# A nanobody interface on an Actinoplanes acyl dehydratase

## The starting design

The starting design was a nanobody of 112 residues, modelled against an acyl dehydratase from Actinoplanes. All structures and outcomes described here were computed, and none was measured in the laboratory.

Target sequence: MSSVEFPPLIRTIELPDMIAYAGATWDWHRLHYDAGYLSDHGLDRPVVDGQVFGAYLAIALRGWFGPAAVITDLSFRFRSLVFAGETIRCLGEPRRLDATTAEMDLRVEVADDGRLAVAPASATVRLP

Starting nanobody sequence: EVQLVESGGGLVQAGGSLRLSCVASGITFDNNNMAWYRQPPGNERDWVATIYNTVTSYADSVKGRFTVSRDNAKNTLYLQMNSLEPEDTATYYCWDYDLYIWGQGTLVTVSS

Predicted starting complex, target first:
Amino acid sequence: MSSVEFPPLIRTIELPDMIAYAGATWDWHRLHYDAGYLSDHGLDRPVVDGQVFGAYLAIALRGWFGPAAVITDLSFRFRSLVFAGETIRCLGEPRRLDATTAEMDLRVEVADDGRLAVAPASATVRLP
Amino acid sequence: EVQLVESGGGLVQAGGSLRLSCVASGITFDNNNMAWYRQPPGNERDWVATIYNTVTSYADSVKGRFTVSRDNAKNTLYLQMNSLEPEDTATYYCWDYDLYIWGQGTLVTVSS
Repeated sequence: MSSVEFPPLIRTIELPDMIAYAGATWDWHRLHYDAGYLSDHGLDRPVVDGQVFGAYLAIALRGWFGPAAVITDLSFRFRSLVFAGETIRCLGEPRRLDATTAEMDLRVEVADDGRLAVAPASATVRLP
Repeated sequence: EVQLVESGGGLVQAGGSLRLSCVASGITFDNNNMAWYRQPPGNERDWVATIYNTVTSYADSVKGRFTVSRDNAKNTLYLQMNSLEPEDTATYYCWDYDLYIWGQGTLVTVSS
């Protein structure tokens, strides 16, 4: 039980994914898409919206525990910028895991260099 | 219909090697997030290894001994298992994180 390991969710975040997220949330900050704005600020690729990592962590949790599991709490702190085209790993370790409840410590790493995009993060999941 | 079919299991002596295959049908592999799990007799399934594109991750118990890879031309996921130990005895399953589907499993028995 205490030695349970979970497969990381691994995703490359591409500009179309970022545009879809902006459209769904109506968050159109120019850092996420505007080449001229990025150039003026010394950046050569669009910046991923930090709120999207909540969605990826939720996807990871549902993959680990199944579609009937209910995420009752999810919190995370953004640490480092992630750019269009970069690959992330969503990682989790159980703090507590029993028949009805999982309490998870979570993080998001950038696969390329190991930097932390999100840390700390945590979730509580009610198991069916 | 989409199916994953594992093969390559069998009986092997401790210290030996095996290569498992997982062939997908009904879809073309591309960058799906795929994983290997194993279920030791009488126990729950444990994660072994994950691959997305060329990015890999491994459970601590298999690091340095197992290698996951893929061949998109053959629509096949591989698990190369070296330095096998009796504790590696299990039914091995491939799993597609993106489609939430499991293979049927292939049995690996490692004798001392």

Residues are numbered sequentially along each chain, not by an antibody scheme. The nanobody lay across the target's N-terminal loop, the strand that follows it and a neighbouring helix. Its framework residues Tyr37 and Trp47 met the loop around target Pro7, while CDR1 and CDR2 lined the strand from target Ile10 to Thr12. In CDR3, Tyr97 and Tyr100 reached the helix, and Asp98 formed a salt bridge with target Arg11.

Each step edited the nanobody and was compared with the working design, the best obtained up to that point.

## The strand and the neighbouring helix

The first step changed asparagine 33 to arginine in CDR1, where the asparagine had hydrogen bonded to the backbone of target Ile10. Predicted affinity fell sharply, and the variant could not be placed reliably on the target. Arginine was probably too long for this backbone contact, and it would have brought a positive charge near target Arg11.

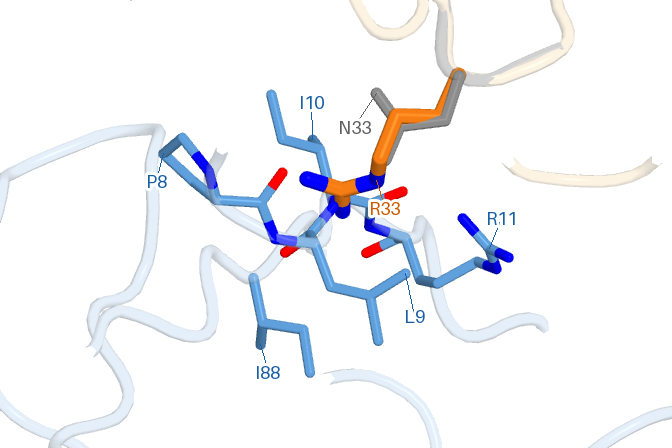
Asparagine 33 to arginine beside target Pro8, Leu9, Ile10 and Arg11, with the old side chain in gray, the new one in orange and target residues in blue. Only one of the repeated predictions is pictured each time, with dashes for its possible hydrogen bonds; a bond that most other predictions lack is treated as absent in the text.

The next edit, tyrosine 100 to leucine, replaced a CDR3 ring that rested on Gly63 of the target helix. It was predicted to be very damaging and left no well-defined complex. Glycine exposes a flat patch of backbone that suits an aromatic ring, and this particular design may have depended on that support.

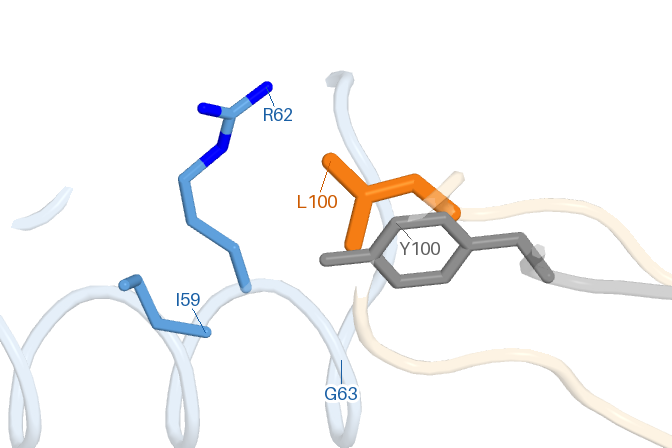
Tyrosine 100 to leucine near target Ile59, Arg62 and Gly63.

Phenylalanine 29 to isoleucine altered a CDR1 residue with no consistent target contact. The edit was expected to reduce affinity, and the binding arrangement became uncertain. Interface contacts did not explain this, although phenylalanine at this position often helps hold the shape of CDR1.

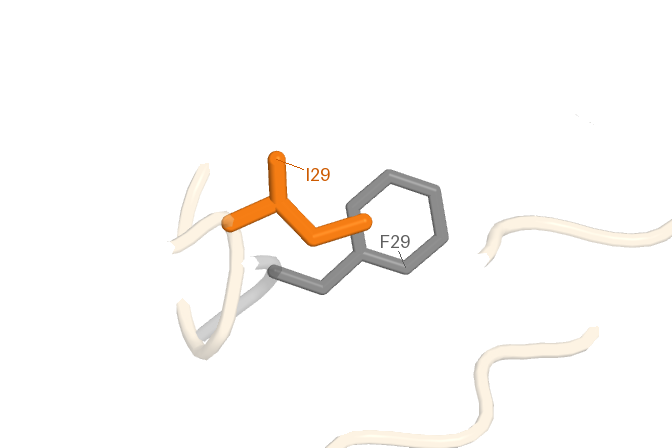
Phenylalanine 29 to isoleucine, with no target residue close enough to be drawn.

Tyrosine 52 to lysine changed the CDR2 residue that lay along target Ile10, Arg11 and Thr12. This was predicted to impair binding severely, and no dependable placement emerged. A flexible, positively charged chain was probably a poor substitute for a flat ring, especially beside an arginine.

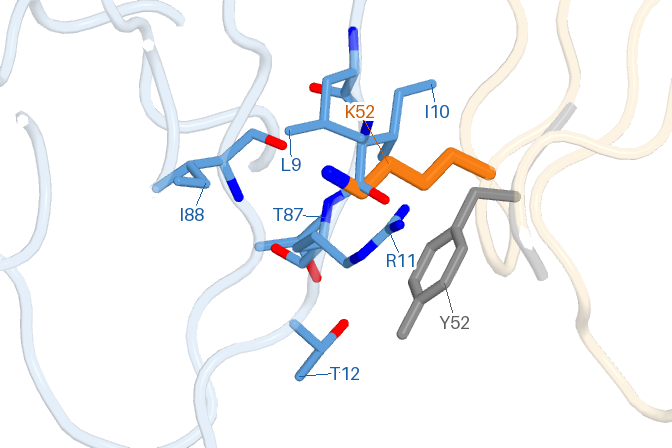
Tyrosine 52 to lysine alongside target Ile10, Arg11, Thr12 and Thr87.

Further along CDR2 came serine 57 to tyrosine. The serine had touched target Pro8 and hydrogen bonded to target Arg89. Predicted affinity dropped steeply, with the nanobody's position left unresolved. The likeliest reason was a lack of room for the ring.

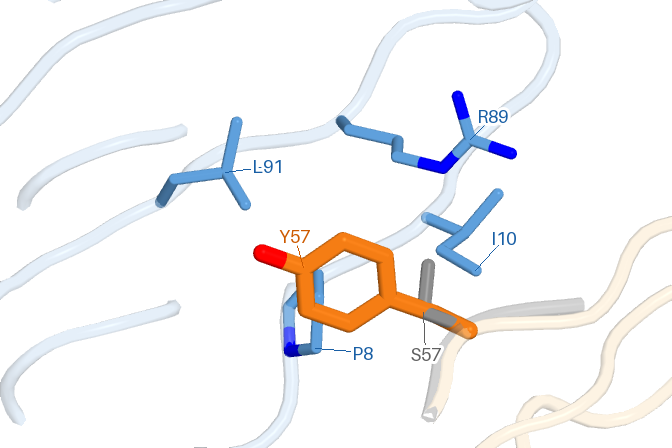
Serine 57 to tyrosine near target Pro8, Ile10 and Arg89.

The following step paired valine 55 to isoleucine with tyrosine 100 to leucine, at positions contacting target Ile10 and Gly63 respectively. The pair was expected to hurt badly and gave no reliable complex. Because Leu100 alone had done the same, little could be inferred about Ile55.

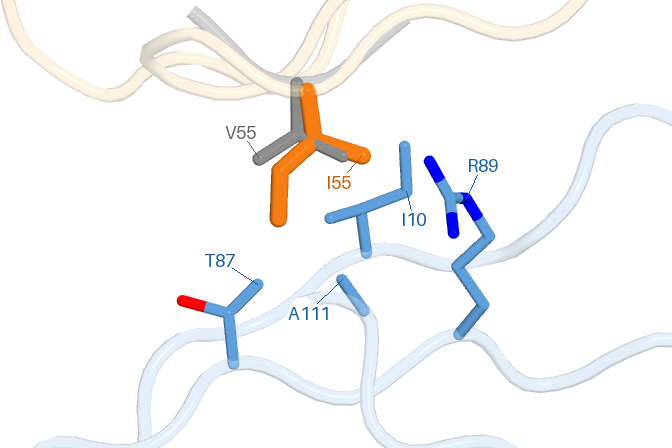
Valine 55 to isoleucine near target Ile10, Thr87, Arg89 and Ala111.

Tyrosine 52 to leucine was then combined with tyrosine 97 to alanine. Tyr52 had covered the target strand, while Tyr97 had contacted target Pro7, Leu9, Gly63 and Trp64, hydrogen bonding to Trp64 and the Ala60 backbone. Predicted affinity fell greatly, and the complex lost definition. Alanine could hardly have spanned loop, strand and helix as tyrosine did, but the two edits could not be judged separately.

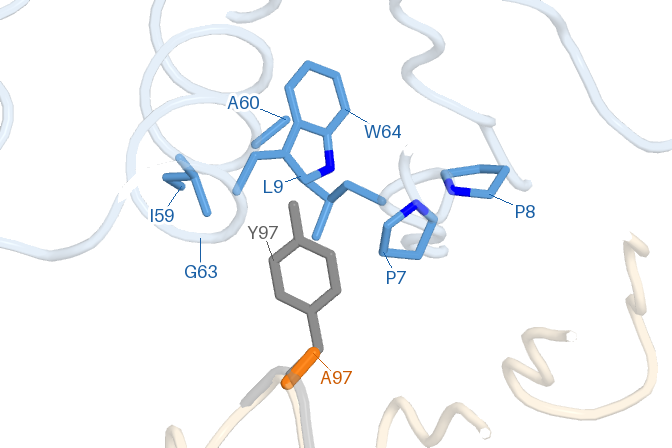
Tyrosine 97 to alanine among target Pro7, Leu9, Ala60, Gly63 and Trp64.

Tyrosine 52 to tryptophan put a larger aromatic group at the position facing target Ile10, Arg11 and Thr12. It was predicted to be highly damaging, with no trustworthy placement. Aromatic character was apparently not enough, perhaps because the double ring did not fit against the strand. With every variant so far set aside, the starting sequence remained the working design.

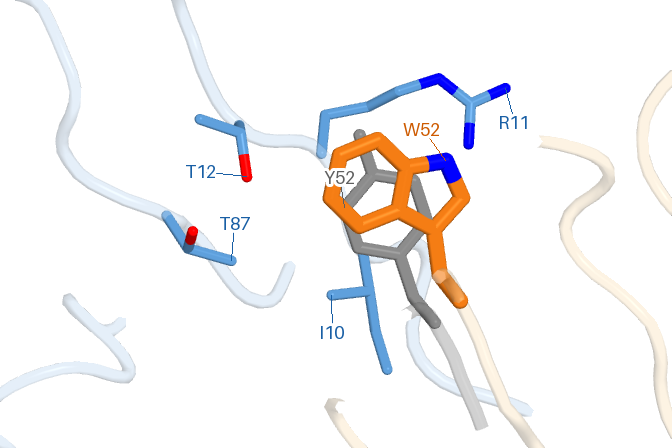
Tyrosine 52 to tryptophan beside target Ile10, Arg11, Thr12 and Thr87.

Asparagine 33 to glutamine and valine 55 to isoleucine together lengthened two residues that met target Ile10, the first through a backbone hydrogen bond and the second through nonpolar contact. This step was expected to enhance affinity greatly, and both edits entered the working design.

Gln33 now hydrogen bonded to target Arg11 and to the backbone of Pro8 and Ile10, and it also lay against Ile10. Ile55 kept its contact with target Ile10 and added Thr87. Elsewhere, nanobody Thr56 and Ser57 lost their hydrogen bonds to target Arg89, and Tyr37 lost touch with target Pro7. A closer fit along the strand plausibly outweighed these losses, though neither edit could be credited alone.

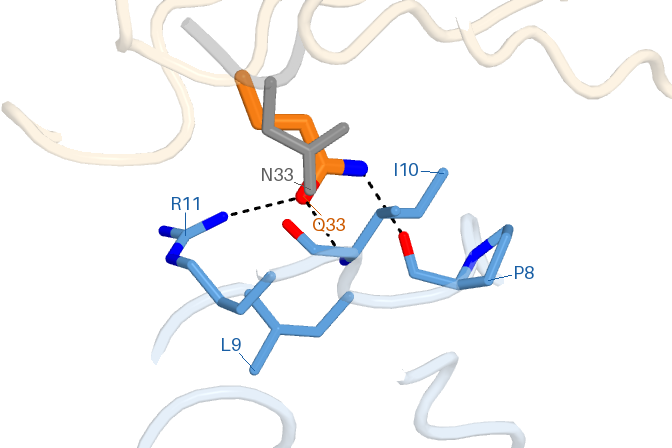
Asparagine 33 to glutamine beside target Pro8, Leu9, Ile10 and Arg11.

## Around the strand and the proline loop

The next step joined tyrosine 52 to phenylalanine with serine 57 to glycine. In the working design, Tyr52 lay along the strand and hydrogen bonded to the backbone of target Thr12, while Ser57 touched target Pro8. The pair was predicted to be tolerated but offered no gain, so it was not kept. Phe52 lost the hydrogen bond, retained the packing and reached target Thr87, whereas Gly57 made no lasting contact. A six-membered ring seemed to matter more at position 52 than its hydroxyl.

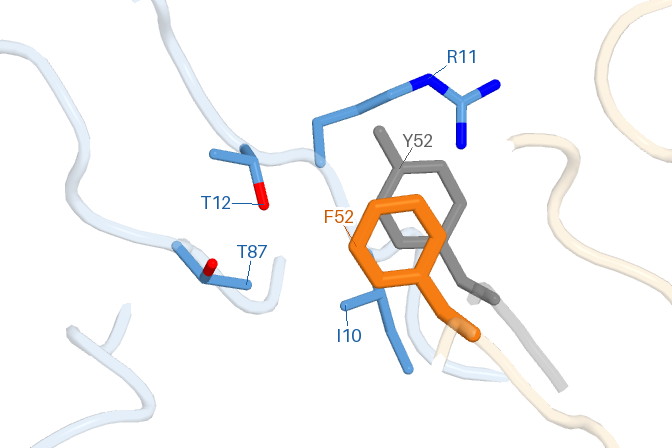
Tyrosine 52 to phenylalanine beside target Ile10, Arg11, Thr12 and Thr87.

Threonine 28 to proline concerned a CDR1 position with no regular contact with the target. Predicted affinity was essentially unchanged, and the threonine stayed. The proline also remained clear of the target. Nanobody Tyr37 and Trp95 gained contacts with target Pro7 and Gly63 respectively, while Thr50 lost its contact with target Pro8, shifts that apparently had little net effect.

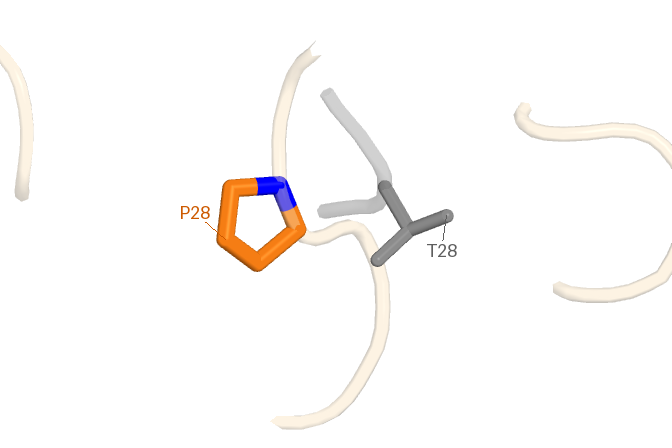
Threonine 28 to proline, with no target residue near enough to be shown.

Threonine 50 to tyrosine was tried with tyrosine 52 to serine. Thr50 had rested on target Pro7 and Pro8, and Tyr52 had covered the strand and bonded to the target Thr12 backbone. The combination was predicted to impair binding severely, yielding no settled complex, and was dropped. Crowding at the prolines, loss of the ring over the strand, or both could have been responsible.

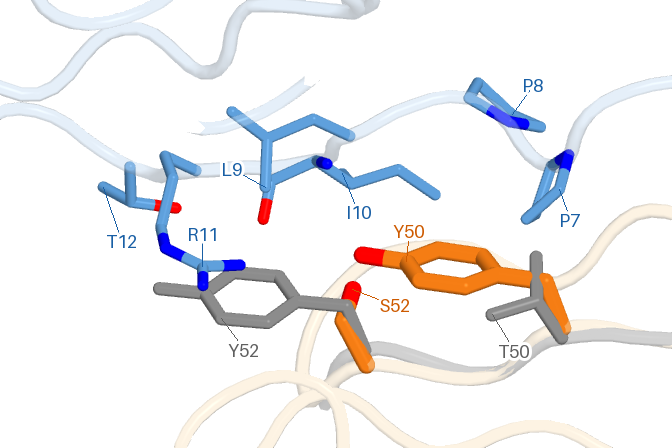
Threonine 50 to tyrosine and tyrosine 52 to serine along target residues Pro7 to Thr12.

Serine 57 to methionine replaced the small side chain next to target Pro8 with a long, nonpolar one. The edit was expected to reduce affinity greatly and was discarded, with no reliable placement found. Considered alongside the tyrosine and glycine variants, it suggested that position 57 chiefly needed to be small.

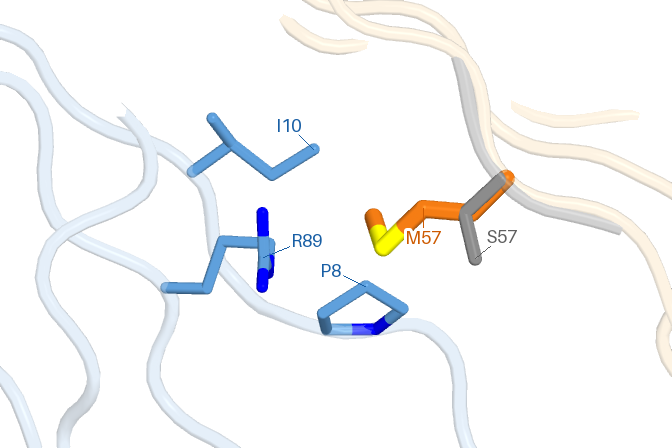
Serine 57 to methionine near target Pro8, Ile10 and Arg89.

## CDR1 and the helix-facing CDR3

Glutamine 33 to aspartate was paired with tyrosine 100 to leucine. Gln33 had hydrogen bonded to target Pro8, Ile10 and Arg11, and Tyr100 at this stage lay against target Arg62 and Gly63. Predicted affinity fell sharply, the complex became uncertain, and neither edit was kept. Although aspartate might complement Arg11, it is shorter than glutamine and cannot donate hydrogen bonds to backbone carbonyls. Leu100 could also have contributed to the loss.

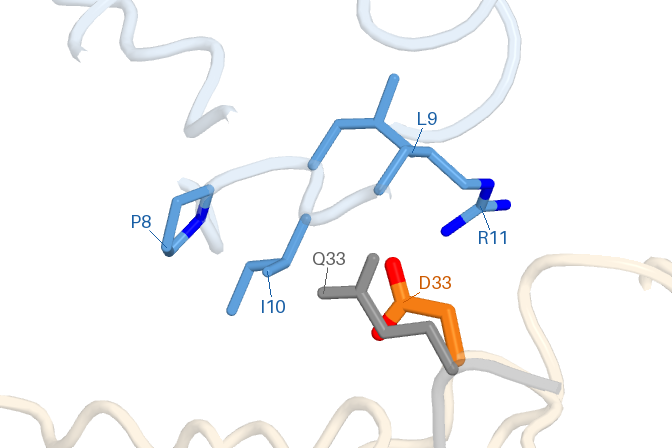
Glutamine 33 to aspartate beside target Pro8, Leu9, Ile10 and Arg11.

Asparagine 32 to glutamate placed a negative charge at a CDR1 position that had no persistent target contact. The edit was predicted to be advantageous and joined the working design. Glu32 made no stable contact either, but nanobody Tyr37 now met target Pro7, Trp95 met target Gly63, and Tyr100 extended to target Gly66. The effect was presumably indirect, through loop shape or overall charge. The contacts did not fully explain it, since the same Tyr37 and Trp95 contacts had appeared with Pro28 without benefit.

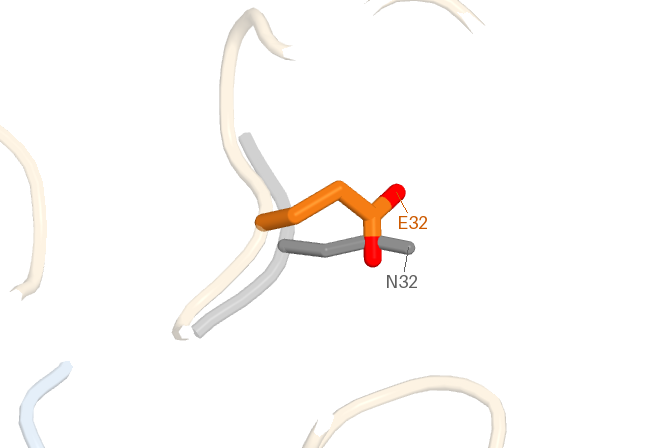
Asparagine 32 to glutamate, with no target residue within drawing distance.

Tyrosine 100 to leucine was then made in this background, where the tyrosine covered target Gly63, Gly66 and Pro67. It was predicted to be tolerated, with no clear gain, and the tyrosine was retained. Leu100 touched only target Pro67. The contrast with the same edit in the starting design suggested that the intervening edits had made the interface less dependent on this ring.

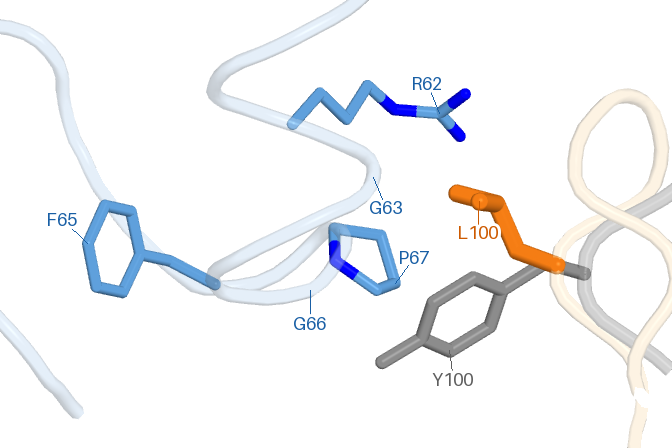
Tyrosine 100 to leucine near target Arg62, Gly63, Gly66 and Pro67.

Glutamine 33 to serine shortened a side chain that lay against target Leu9 and Ile10 and hydrogen bonded to target Arg11 and the backbone of Pro8 and Ile10. The edit was expected to hurt severely and was rejected, as the nanobody no longer took up a well-defined position. Serine probably lacked both the reach and the amide group needed to sustain that network.

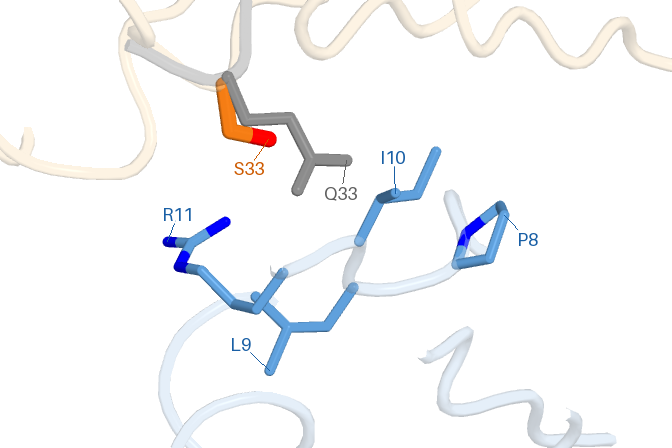
Glutamine 33 to serine beside target Pro8, Leu9, Ile10 and Arg11.

## What the target asked of a binder

The best design overall carried asparagine 32 to glutamate, asparagine 33 to glutamine and valine 55 to isoleucine. It was predicted to bind far better than the starting design, although its modelled interface was only moderately confident.

Final nanobody sequence: EVQLVESGGGLVQAGGSLRLSCVASGITFDNEQMAWYRQPPGNERDWVATIYNTITSYADSVKGRFTVSRDNAKNTLYLQMNSLEPEDTATYYCWDYDLYIWGQGTLVTVSS

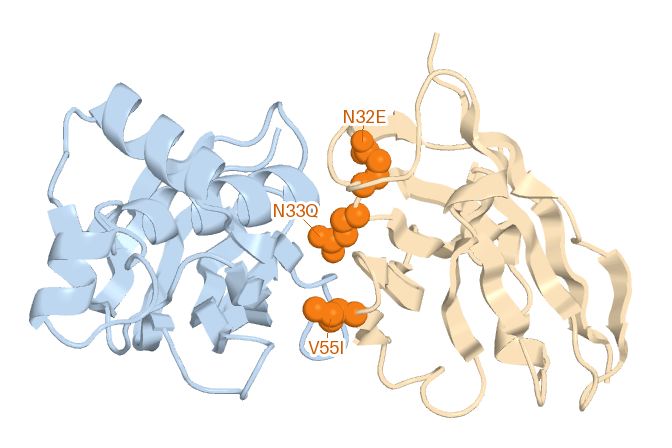
The final complex, with the target in pale blue, the nanobody in pale orange and the side chains that differ from the start as orange spheres.

The predictions favoured a close fit along the target from Pro7 to Thr12. At nanobody position 33, they favoured glutamine, a neutral amide long enough to reach both the exposed backbone and target Arg11. Position 52 suited tyrosine, and phenylalanine was tolerated in the company of Gly57. Isoleucine at 55 supplied nonpolar contact with target Ile10 and Thr87, while a small residue at 57 fitted beside target Pro8. Glutamate was preferred to asparagine at 32, despite lying outside the direct contacts.

Nanobody Trp47 on the proline loop, Tyr97 between loop and helix, and Asp98 opposite target Arg11 also carried the modelled interface, though none was edited alone. Tyrosine was the safer choice at 100, since leucine was tolerated only in the improved background. The predictions argued against arginine or serine at 33, lysine or tryptophan at 52, bulky side chains at 57, and isoleucine in place of Phe29.